Mutations in an antibody Fv against a Filimonas DUF4907 protein

The target was a DUF4907 domain-containing protein from Filimonas.

Target sequence: MLLAVVSCKEQKKKESPDDLLPIELKLVQLGEGQWGYDIYVDHKMYIKQDRIPAVSGLHAFVSKEEAEKTGKLVVEKIKKGQVPALSKAEIQQLNITIK

Starting Fv, with the heavy and light chains each numbered sequentially: VH: QVQLVESGGGVVQPGGSLRLSCAASGFDFDTFFMHWVRQVPGKGLEWVAIIFPTGRKKYYADSVQGRFTISRDNSKKTLFLRMNSLRAEDTAVYYCAKFDYSNDERGYWGQGTLVTVSS VL: DIQMTQSPSTLSASVGDRVTITCRASQGVDAHLAWYQQKPGKAPKLLIYKLDELESGVPSRFSGSGSGTEFTLTITSLQPEDFATYYCQQSLDPLTFGQGTKVEIK

The two are predicted to dock like this:
């Protein structure tokens, strides 16, 4: 009983304040076959992404699914307190279509 | 129009302290990463620090780590740089920069404020 | 830390010349690359962002190109107002700059 109470009450480590803020990923249809995402932190616009990052040219995501998996990776960087820039290698590993 | 106005520069002795301010207007300050970038007169640009939109996460160049503190007051739309333990090599024009990590990754700059560290 | 190396440090040219400035990154920065122009006593002015996108109001004689770790700013017909110092900048982690290329009148 005592061990169970201690385990339930113990905070392992205090997360940074940015880690505790609500993060919302909203997928945005920009046109037919054109997708982007918006990321909100603490209910404020944090990232507006209408184009595939890291590659040259003005290419929207071709599907909701590709926008979502890319946006989720950016959300994970925000949670880790990292700069939310994606490398080309990260985009390639997500199998993002670039038309 | 985006405006960034730095202030608080001046002459200070080695080992001294100084606080720079940057008043921002013409954009939603709360949603942008902000930077300090410096330039020794007649030399190139050197990145100094970044602060995230909420003000909680911060990173510094190795040359200033442990001596400088970047901060922001989103209610007053103001960026700050507290500089402690100043050295002669910290003599530079200090620029406040707005950086958009959304779509285009574009930077916009103030006019700068001069910090001179000399005896 | 991503190091950016520009060449040449100084370039002498005449009005009408084609000018090429090279920037090399210590690791791949892909499209996270910008070019700035700076004149004495002024703040840096953005020319090119996202590798090859021209900033609004920048003349079309400026262009950016490159890939991976090697990047180029080109001015196809140098004008009197183009004598300035040019900097490349990466924004992948978080920002670093080349040391600059001064373009001088020949």
């Amino acid at each position: 009983m005592l061990l169970a109470v201690v385990s339930c009450k113990e905070q392992k480590k205090k997360e940074s304040p940015d880690d505790l803020l609500p993060i919302e990923l909203k997928l945005v249809q920009l046109g037919e076959g054109q997708w982007g995402y918006d990321i909100y932190v603490d209910h404020k616009m944090y990232i507006k992404q209408d184009r595939i990052p890291a590659v040259s040219g003005l290419h929207a995501f071709v599907s909701k699914e590709e926008a979502e998996k890319t946006g989720k990776l950016v959300v994970e960087k925000i949670k880790k307190g990292q700069v939310p820039a994606l490398s080309k290698a990260e985009i390639q590993q997500l199998n993002i279509t670039i038309k | 129009q985006v405006q960034l106005v730095e202030s608080g520069g001046g002459v200070v002795q080695p080992g001294g302290s100084l606080r720079l301010s940057c008043a921002a207007s013409g954009f939603d300050f709360d949603t942008f990463f902000m930077h300090w970038v410096r330039q020794v007169p007649g030399k190139g640009l050197e990145w100094v620090a970044i602060i995230f939109p909420t003000g909680r996460k911060k990173y510094y160049a190795d040359s200033v780590q442990g001596r400088f503190t970047i901060s922001r007051d989103n209610s007053k739309k103001t960026l700050f740089l507290r500089m402690n333990s100043l050295r002669a090599e910290d003599t530079a024009v200090y620029y406040c920069a707005k950086f958009d990590y959304s779509n285009d990754e574009r930077g916009y700059w103030g006019q700068g404020t001069l910090v001179t560290v000399s005896s | 830390d991503i190091q950016m190396t520009q060449s040449p440090s100084t370039l002498s040219a005449s009005v009408g010349d084609r000018v090429t400035i090279t920037c090399r990154a210590s690791q791949g920065v892909d499209a996270h690359l910008a070019w700035y122009q700076q004149k004495p006593g002024k703040a840096p002015k953005l020319l090119i962002y996202k590798l090859d996108e021209l900033e609004s109001g920048v003349p079309s004689r400026f262009s950016g190109s490159g890939s991976g770790t090697e990047f180029t700013l080109t001015i196809t017909s140098l004008q009197p107002e183009d004598f300035a110092t040019y900097y490349c900048q990466q924004s992948l982690d978080p920002l670093t700059f080349g040391q600059g290329t001064k373009v001088e009148i020949k």

Every structure and every effect on binding described here was predicted by computer, and none was measured.

Mutant 1. Heavy F52L was combined with light E53W. Heavy F52 had rested against target G81, Q82 and V83, and light E53 against target L58. The variant's predicted affinity for the target decreased, and the starting design remained the parent sequence. The tryptophan reached target R51 and G57 as well as L58, but the leucine made no stable contact. Losing the broad aromatic face over the target's G81–V83 loop was a plausible cause, although neither mutation was tried alone.

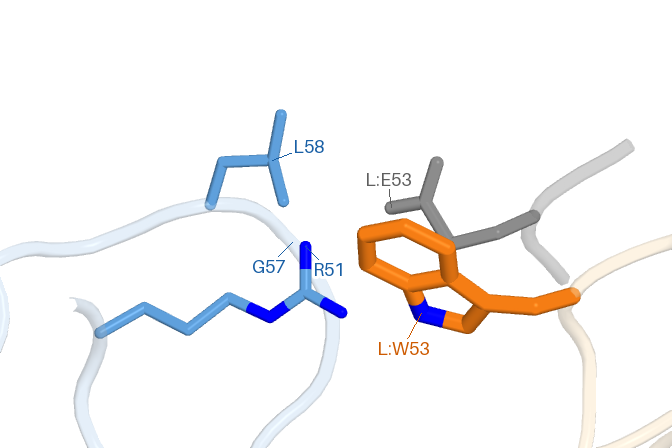
Light E53W beside target R51, G57 and L58, with the old side chain in gray, the new one in orange and target residues in blue. Throughout, dashed lines are the polar contacts of just the one model drawn; some don't hold up in repeat predictions, and the text doesn't count them.

Mutant 2. Light L51M changed a CDR-L2 residue that only grazed target S56. It seemed to diminish modelled affinity and was dropped. Methionine made the same marginal contact, but light A31 lost its backbone hydrogen bond with target A54, and light K50 lost its bond to the backbone of target G57. The branched leucine may have served mainly to hold these neighbours in position.

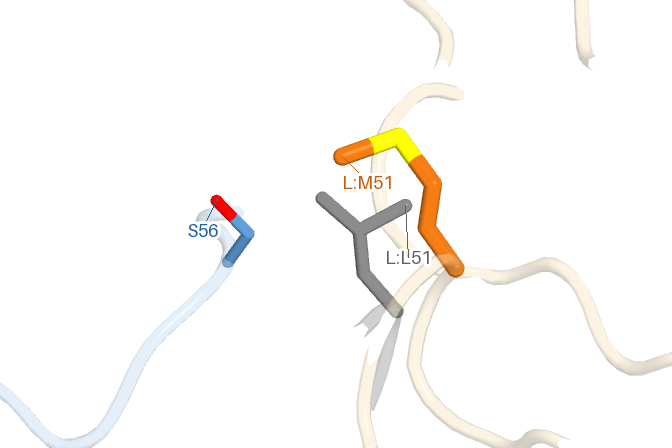
Light L51M beside target S56.

Mutant 3. Heavy P53A replaced a CDR-H2 proline that lay against target Y46. The variant showed poorer predicted binding, so the parent sequence stood. Alanine still touched Y46, but the adjacent heavy F52 came away from target V83. Proline restricts the backbone, and its removal probably loosened the loop that presented the phenylalanine.

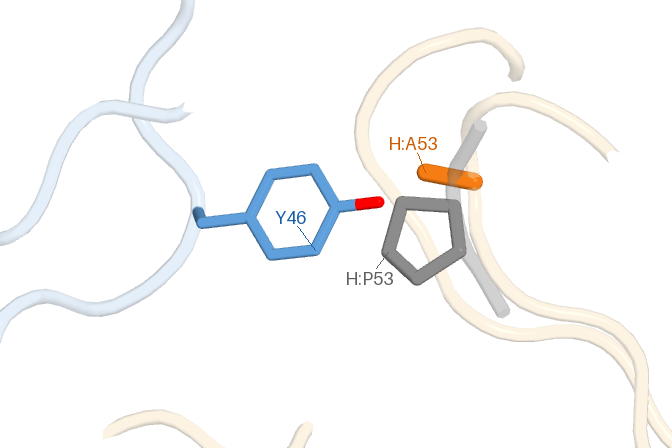
Heavy P53A beside target Y46.

Mutant 4. Heavy T31N was paired with heavy N103S. T31 had touched target M45, while N103 in CDR-H3 had hydrogen-bonded to the backbone of target K48 and D50 and leaned on Q49 and D50. Given these mutations, predicted binding rose, and this mutant became the parent sequence. Heavy N31 still touched M45. Heavy S103 kept the backbone bonds, added one to the backbone of target R51 and lay against that residue, although heavy F52 lost target V83. The shorter polar side chain may have fitted this stretch of backbone more closely, but the gain could not be assigned to either mutation.

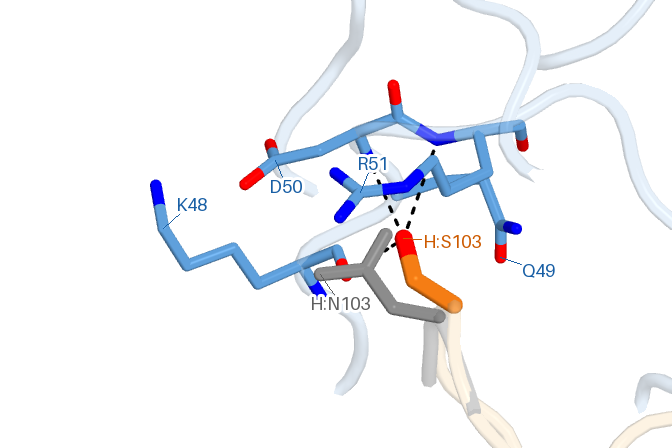
Heavy N103S beside target K48, Q49, D50 and R51.

Mutant 5. Light A31I altered a CDR-L1 alanine that sat against target A54 and V55 and shared a backbone hydrogen bond with A54. The variant's computed affinity decreased sharply, and it was set aside. Isoleucine extended the contact to target S56, but the backbone bond was gone. Light H32 also left target A54, and light K50 lost its bond to the backbone of target I52. Despite new hydrogen bonds elsewhere, the branched side chain appeared too bulky for such a close approach between backbones.

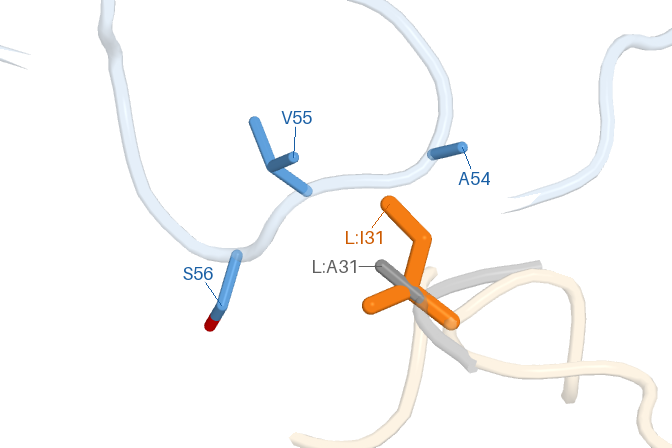
Light A31I beside target A54, V55 and S56.

Mutant 6. Heavy D104W, light L92F and light P94E were introduced together. Heavy D104 had been in marginal contact with target R51, light L92 had rested on target A85 and S87, and light P94 had brushed target V83. The combination seemed to diminish predicted affinity greatly and was not kept. The complex could not be modelled with confidence, so no new contacts could be read. Added bulk, the loss of an acid near R51 and a new charge beside the nonpolar V83 were all possible causes.

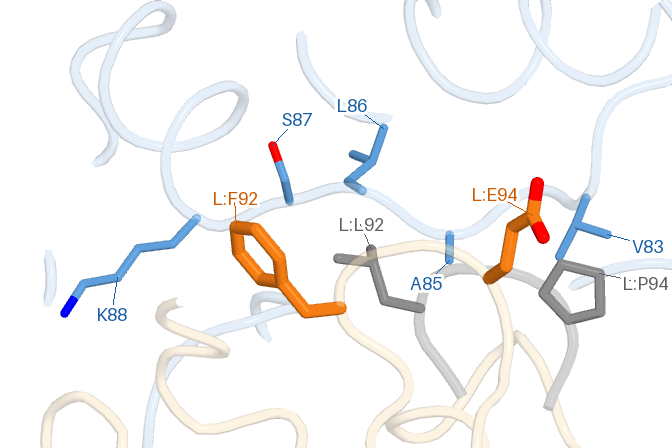
Light L92F and P94E laid onto the parent's pose, near target V83, A85, L86, S87 and K88.

Mutant 7. Heavy N31S revisited the CDR-H1 position that touched target M45. The variant showed better predicted binding and became the parent sequence. Serine kept that contact and added a hydrogen bond to the M45 backbone, while heavy F52 shifted from target Y46 back onto V83. Its small hydroxyl-bearing side chain probably reached the edge of the target strand more easily than asparagine had.

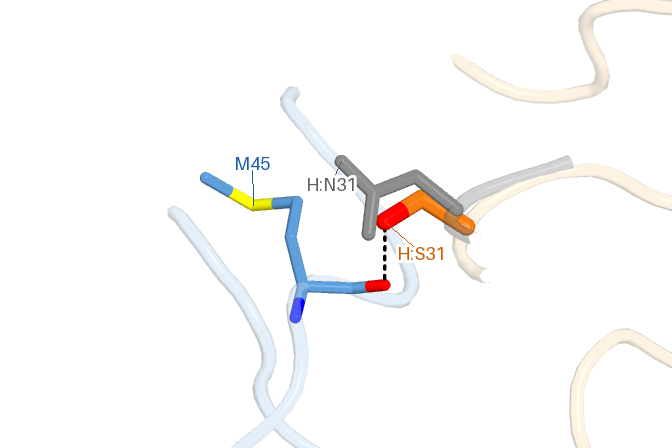
Heavy N31S beside target M45.

Mutant 8. This mutant carried heavy P53V, heavy D104S and light L92S. In the parent sequence, heavy P53 lay against target Y46, heavy D104 skimmed target R51 and L58, and light L92 covered target A85 and S87. Given these mutations, predicted binding dropped steeply, and none was retained. No reliable binding arrangement emerged. Removing the proline had already been unfavourable in mutant 3, but the lost charge and the lost nonpolar surface could also have contributed.

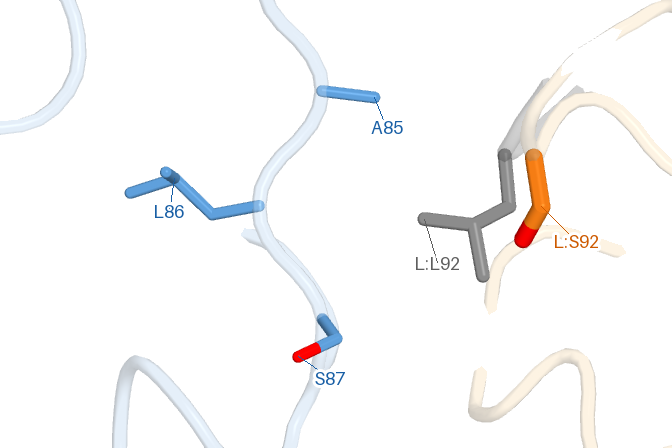
Light L92S laid onto the parent's pose, near target A85, L86 and S87.

Mutant 9. Light A31I was tried with light H32Y. A31 had its backbone bond with target A54 and touched A54 and V55, while H32 touched A54 and hydrogen-bonded to the backbone of target L86. The variant's predicted affinity decreased greatly, leaving the parent sequence unchanged. Tyrosine kept the L86 bond and spread over target A54, A85 and L86. Isoleucine again reached target S56 and forfeited the A54 backbone bond, and light K50 lost its bonds to the backbone of target I52 and G57. The resemblance to mutant 5 suggested that crowding at light 31 caused much of the loss.

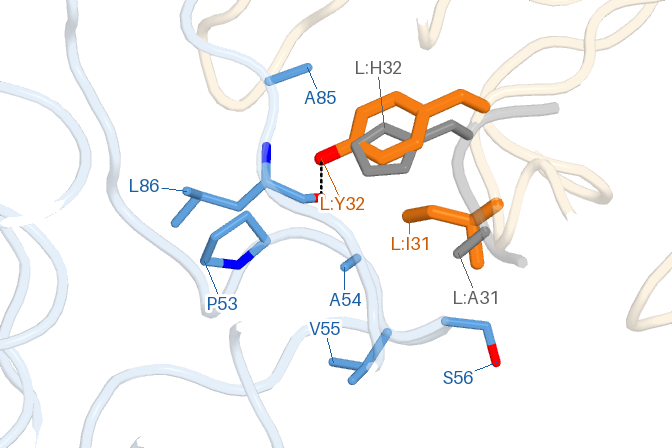
Light A31I and H32Y beside target P53, A54, V55, S56, A85 and L86.

Mutant 10. Heavy D104F was combined with light D30Q and light E53M. These three acidic residues had lain, respectively, loosely beside target R51 and L58, against target K88, and against target L58. The set seemed to diminish computed affinity severely and was discarded. The predicted placement on the target was too uncertain to interpret. Removing negative charge near R51 and K88 may have mattered. As in mutants 6 and 8, heavy D104 was replaced alongside other residues, so its own role remained unresolved.

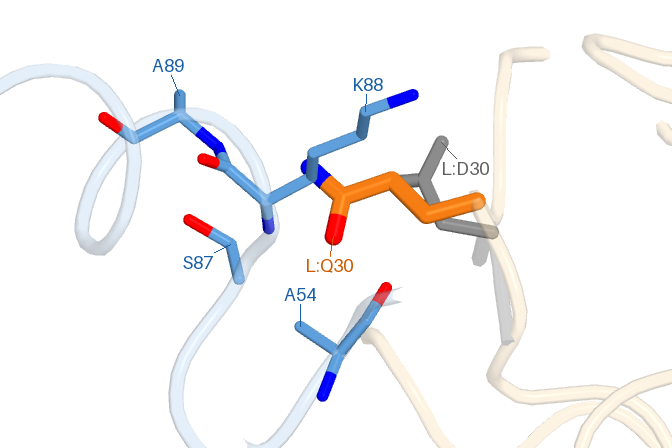
Light D30Q laid onto the parent's pose, near target A54, S87, K88 and A89.

Mutant 11. Heavy S31V and heavy S103K replaced two serines, the first hydrogen-bonded to the backbone of target M45 and the second to that of target K48, D50 and R51. The variant showed far poorer predicted binding and was not carried forward. It yielded no trustworthy model of the complex. Valine lacked the hydroxyl, and lysine brought a long, positive side chain toward K48 and R51, so either could have been responsible.

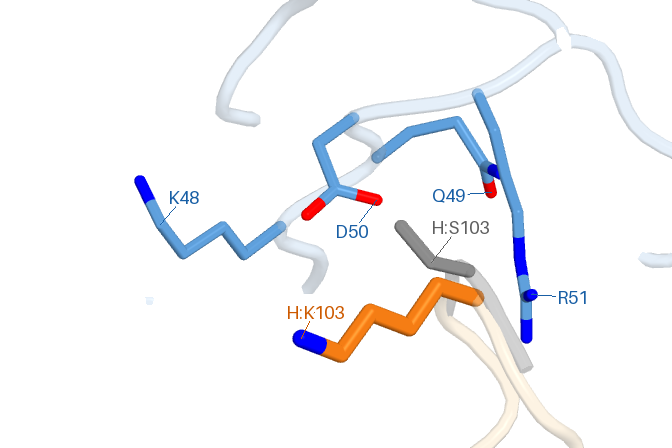
Heavy S103K with target K48, Q49, D50 and R51.

Mutant 12. Light H32Y was made alone, at the histidine that touched target A54 and bonded to the backbone of target L86. Given this mutation, modelled binding dropped, and the histidine was kept. Tyrosine preserved the bond and added contact with target A85 and L86. However, light A31 no longer rested on target A54, heavy F52 left target G81, and heavy S103 lost its bond to the backbone of target R51. The larger ring may have nudged the whole Fv out of its closest fit.

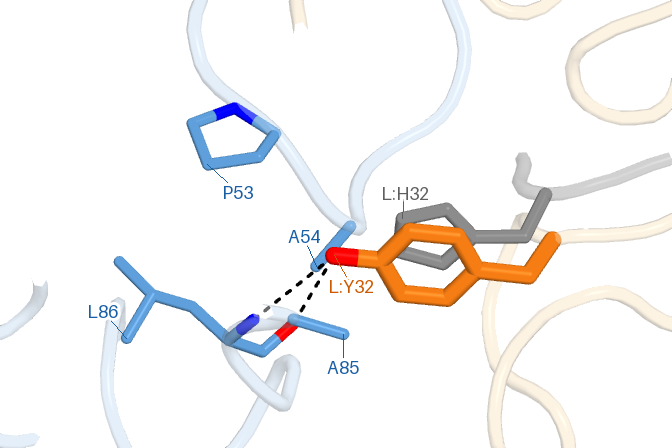
Light H32Y beside target P53, A54, A85 and L86.

Mutant 13. Three heavy-chain mutations, S31E, R56E and Y59H, were combined. S31 had touched target M45 and bonded to its backbone, R56 had lain against target P17 and L21, and Y59 had bonded to the backbone of target G81. The variant's predicted affinity was roughly maintained, and the parent sequence stayed in place. Heavy E31 touched M45 without the bond, heavy E56 met target D18 and hydrogen-bonded to target Y46, and heavy H59 preserved the G81 bond. Heavy F52 lost target V83. These positions appeared to tolerate some polar substitutions, though gains and losses may have cancelled.

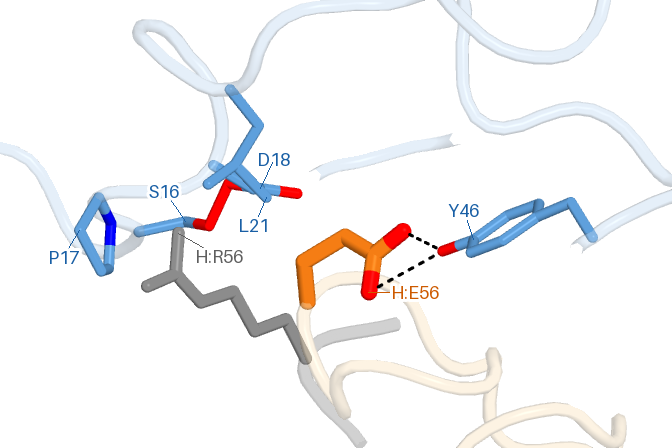
Heavy R56E beside target S16, P17, D18, L21 and Y46.

Mutant 14. Heavy S103R changed only the serine that bonded to the backbone of target K48, D50 and R51. It seemed to diminish predicted affinity drastically and was rejected. Arginine made no lasting contact with the target, and all the bonds from this position disappeared. Together with the lysine in mutant 11, this suggested that a long, positively charged side chain could not settle into a tight site flanked by K48 and R51.

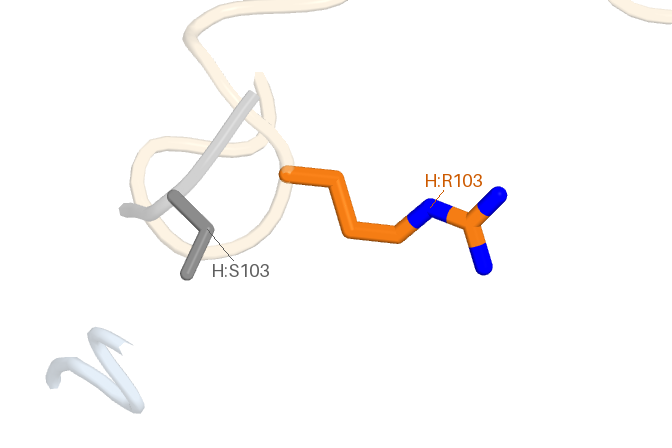
Heavy S103R, with the old binder laid onto the new pose and no target residue close enough to be drawn.

Mutant 15. Heavy F32Y, heavy S102G and light P94L were made together. Heavy F32 had no consistent target contact, heavy S102 touched target K48 and bonded to its backbone, and light P94 only brushed target V83. The variant showed better predicted binding and became the parent sequence. Heavy Y32 still made no stable contact, and heavy G102 gave up the bond and merely skirted target I47, K48 and Q49. Light L94 now sat against V83. Leucine's nonpolar contact could have helped, as could extra backbone freedom from glycine next to heavy S103, but the three effects were not separated.

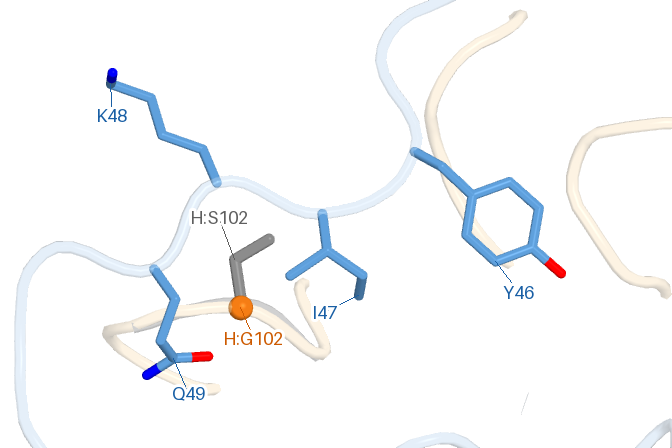
Heavy S102G beside target Y46, I47, K48 and Q49.

Mutant 16. Heavy Y59E was paired with light L92F. Heavy Y59 had bonded to the backbone of target G81, and light L92 had touched target S87. Given these mutations, predicted binding dropped, and neither was adopted. Phenylalanine covered target A85, L86 and S87, and light H32 gained contact with A85, but the glutamate had no stable target contact. Unlike tyrosine or histidine, a charged carboxylate cannot donate a hydrogen bond to a backbone carbonyl. That may have explained the loss, although a cost from the phenylalanine was not excluded.

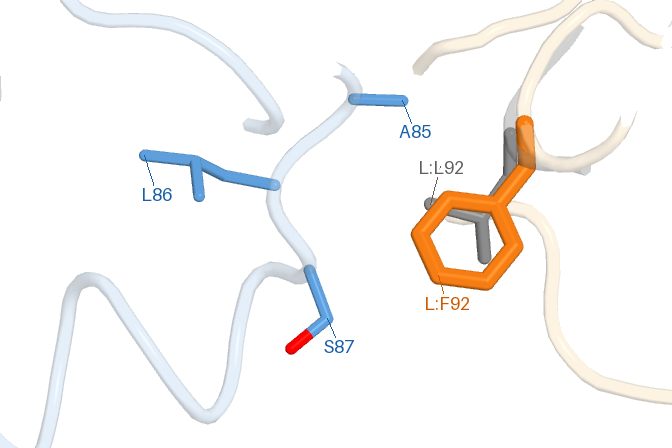
Light L92F beside target A85, L86 and S87.

The best design overall was mutant 15, which differed from the start by heavy T31S, F32Y, S102G and N103S and light P94L. It had a confidently modelled interface and was predicted to bind far better than the starting Fv.

Final sequence: VH: QVQLVESGGGVVQPGGSLRLSCAASGFDFDSYFMHWVRQVPGKGLEWVAIIFPTGRKKYYADSVQGRFTISRDNSKKTLFLRMNSLRAEDTAVYYCAKFDYGSDERGYWGQGTLVTVSS VL: DIQMTQSPSTLSASVGDRVTITCRASQGVDAHLAWYQQKPGKAPKLLIYKLDELESGVPSRFSGSGSGTEFTLTITSLQPEDFATYYCQQSLDLLTFGQGTKVEIK

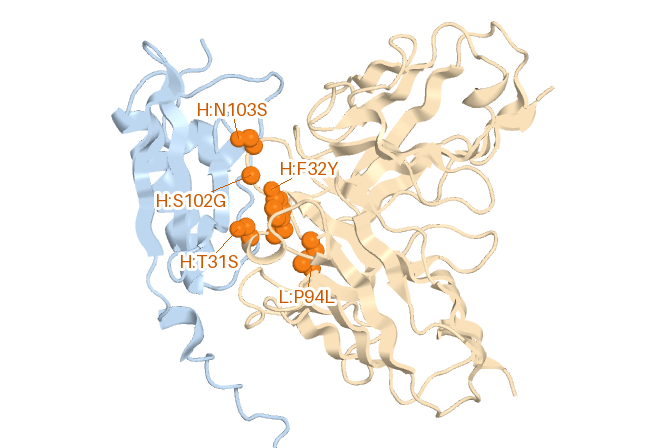
The final complex, with the target in pale blue, the binder in pale orange and the side chains that differ from the start as orange spheres.

Overall, the predictions favoured small side chains where the Fv met the target's backbone: serine at heavy 31 against M45, serine at heavy 103 against K48, D50 and R51, and alanine at light 31 against A54. They preferred proline at heavy 53 beside target Y46, leucine at light 51, and histidine over tyrosine at light 32. Around target G81–P84, the favoured design had aromatic residues at heavy 33, 52 and 101, a hydrogen-bond donor at heavy 59 and leucine at light 94, though none of these was tested alone. It also retained acids at heavy 30, heavy 104 and light 30, near target K44, R51 and K88 respectively.

The clearest things to avoid, according to the predictions, were a long basic residue at heavy 103 and added bulk at light 31. Replacing heavy D104 also looked risky, on evidence from combined mutations only. Larger side chains often touched more of the target, yet predicted binding tended to fall when that came at the expense of hydrogen bonds to its backbone.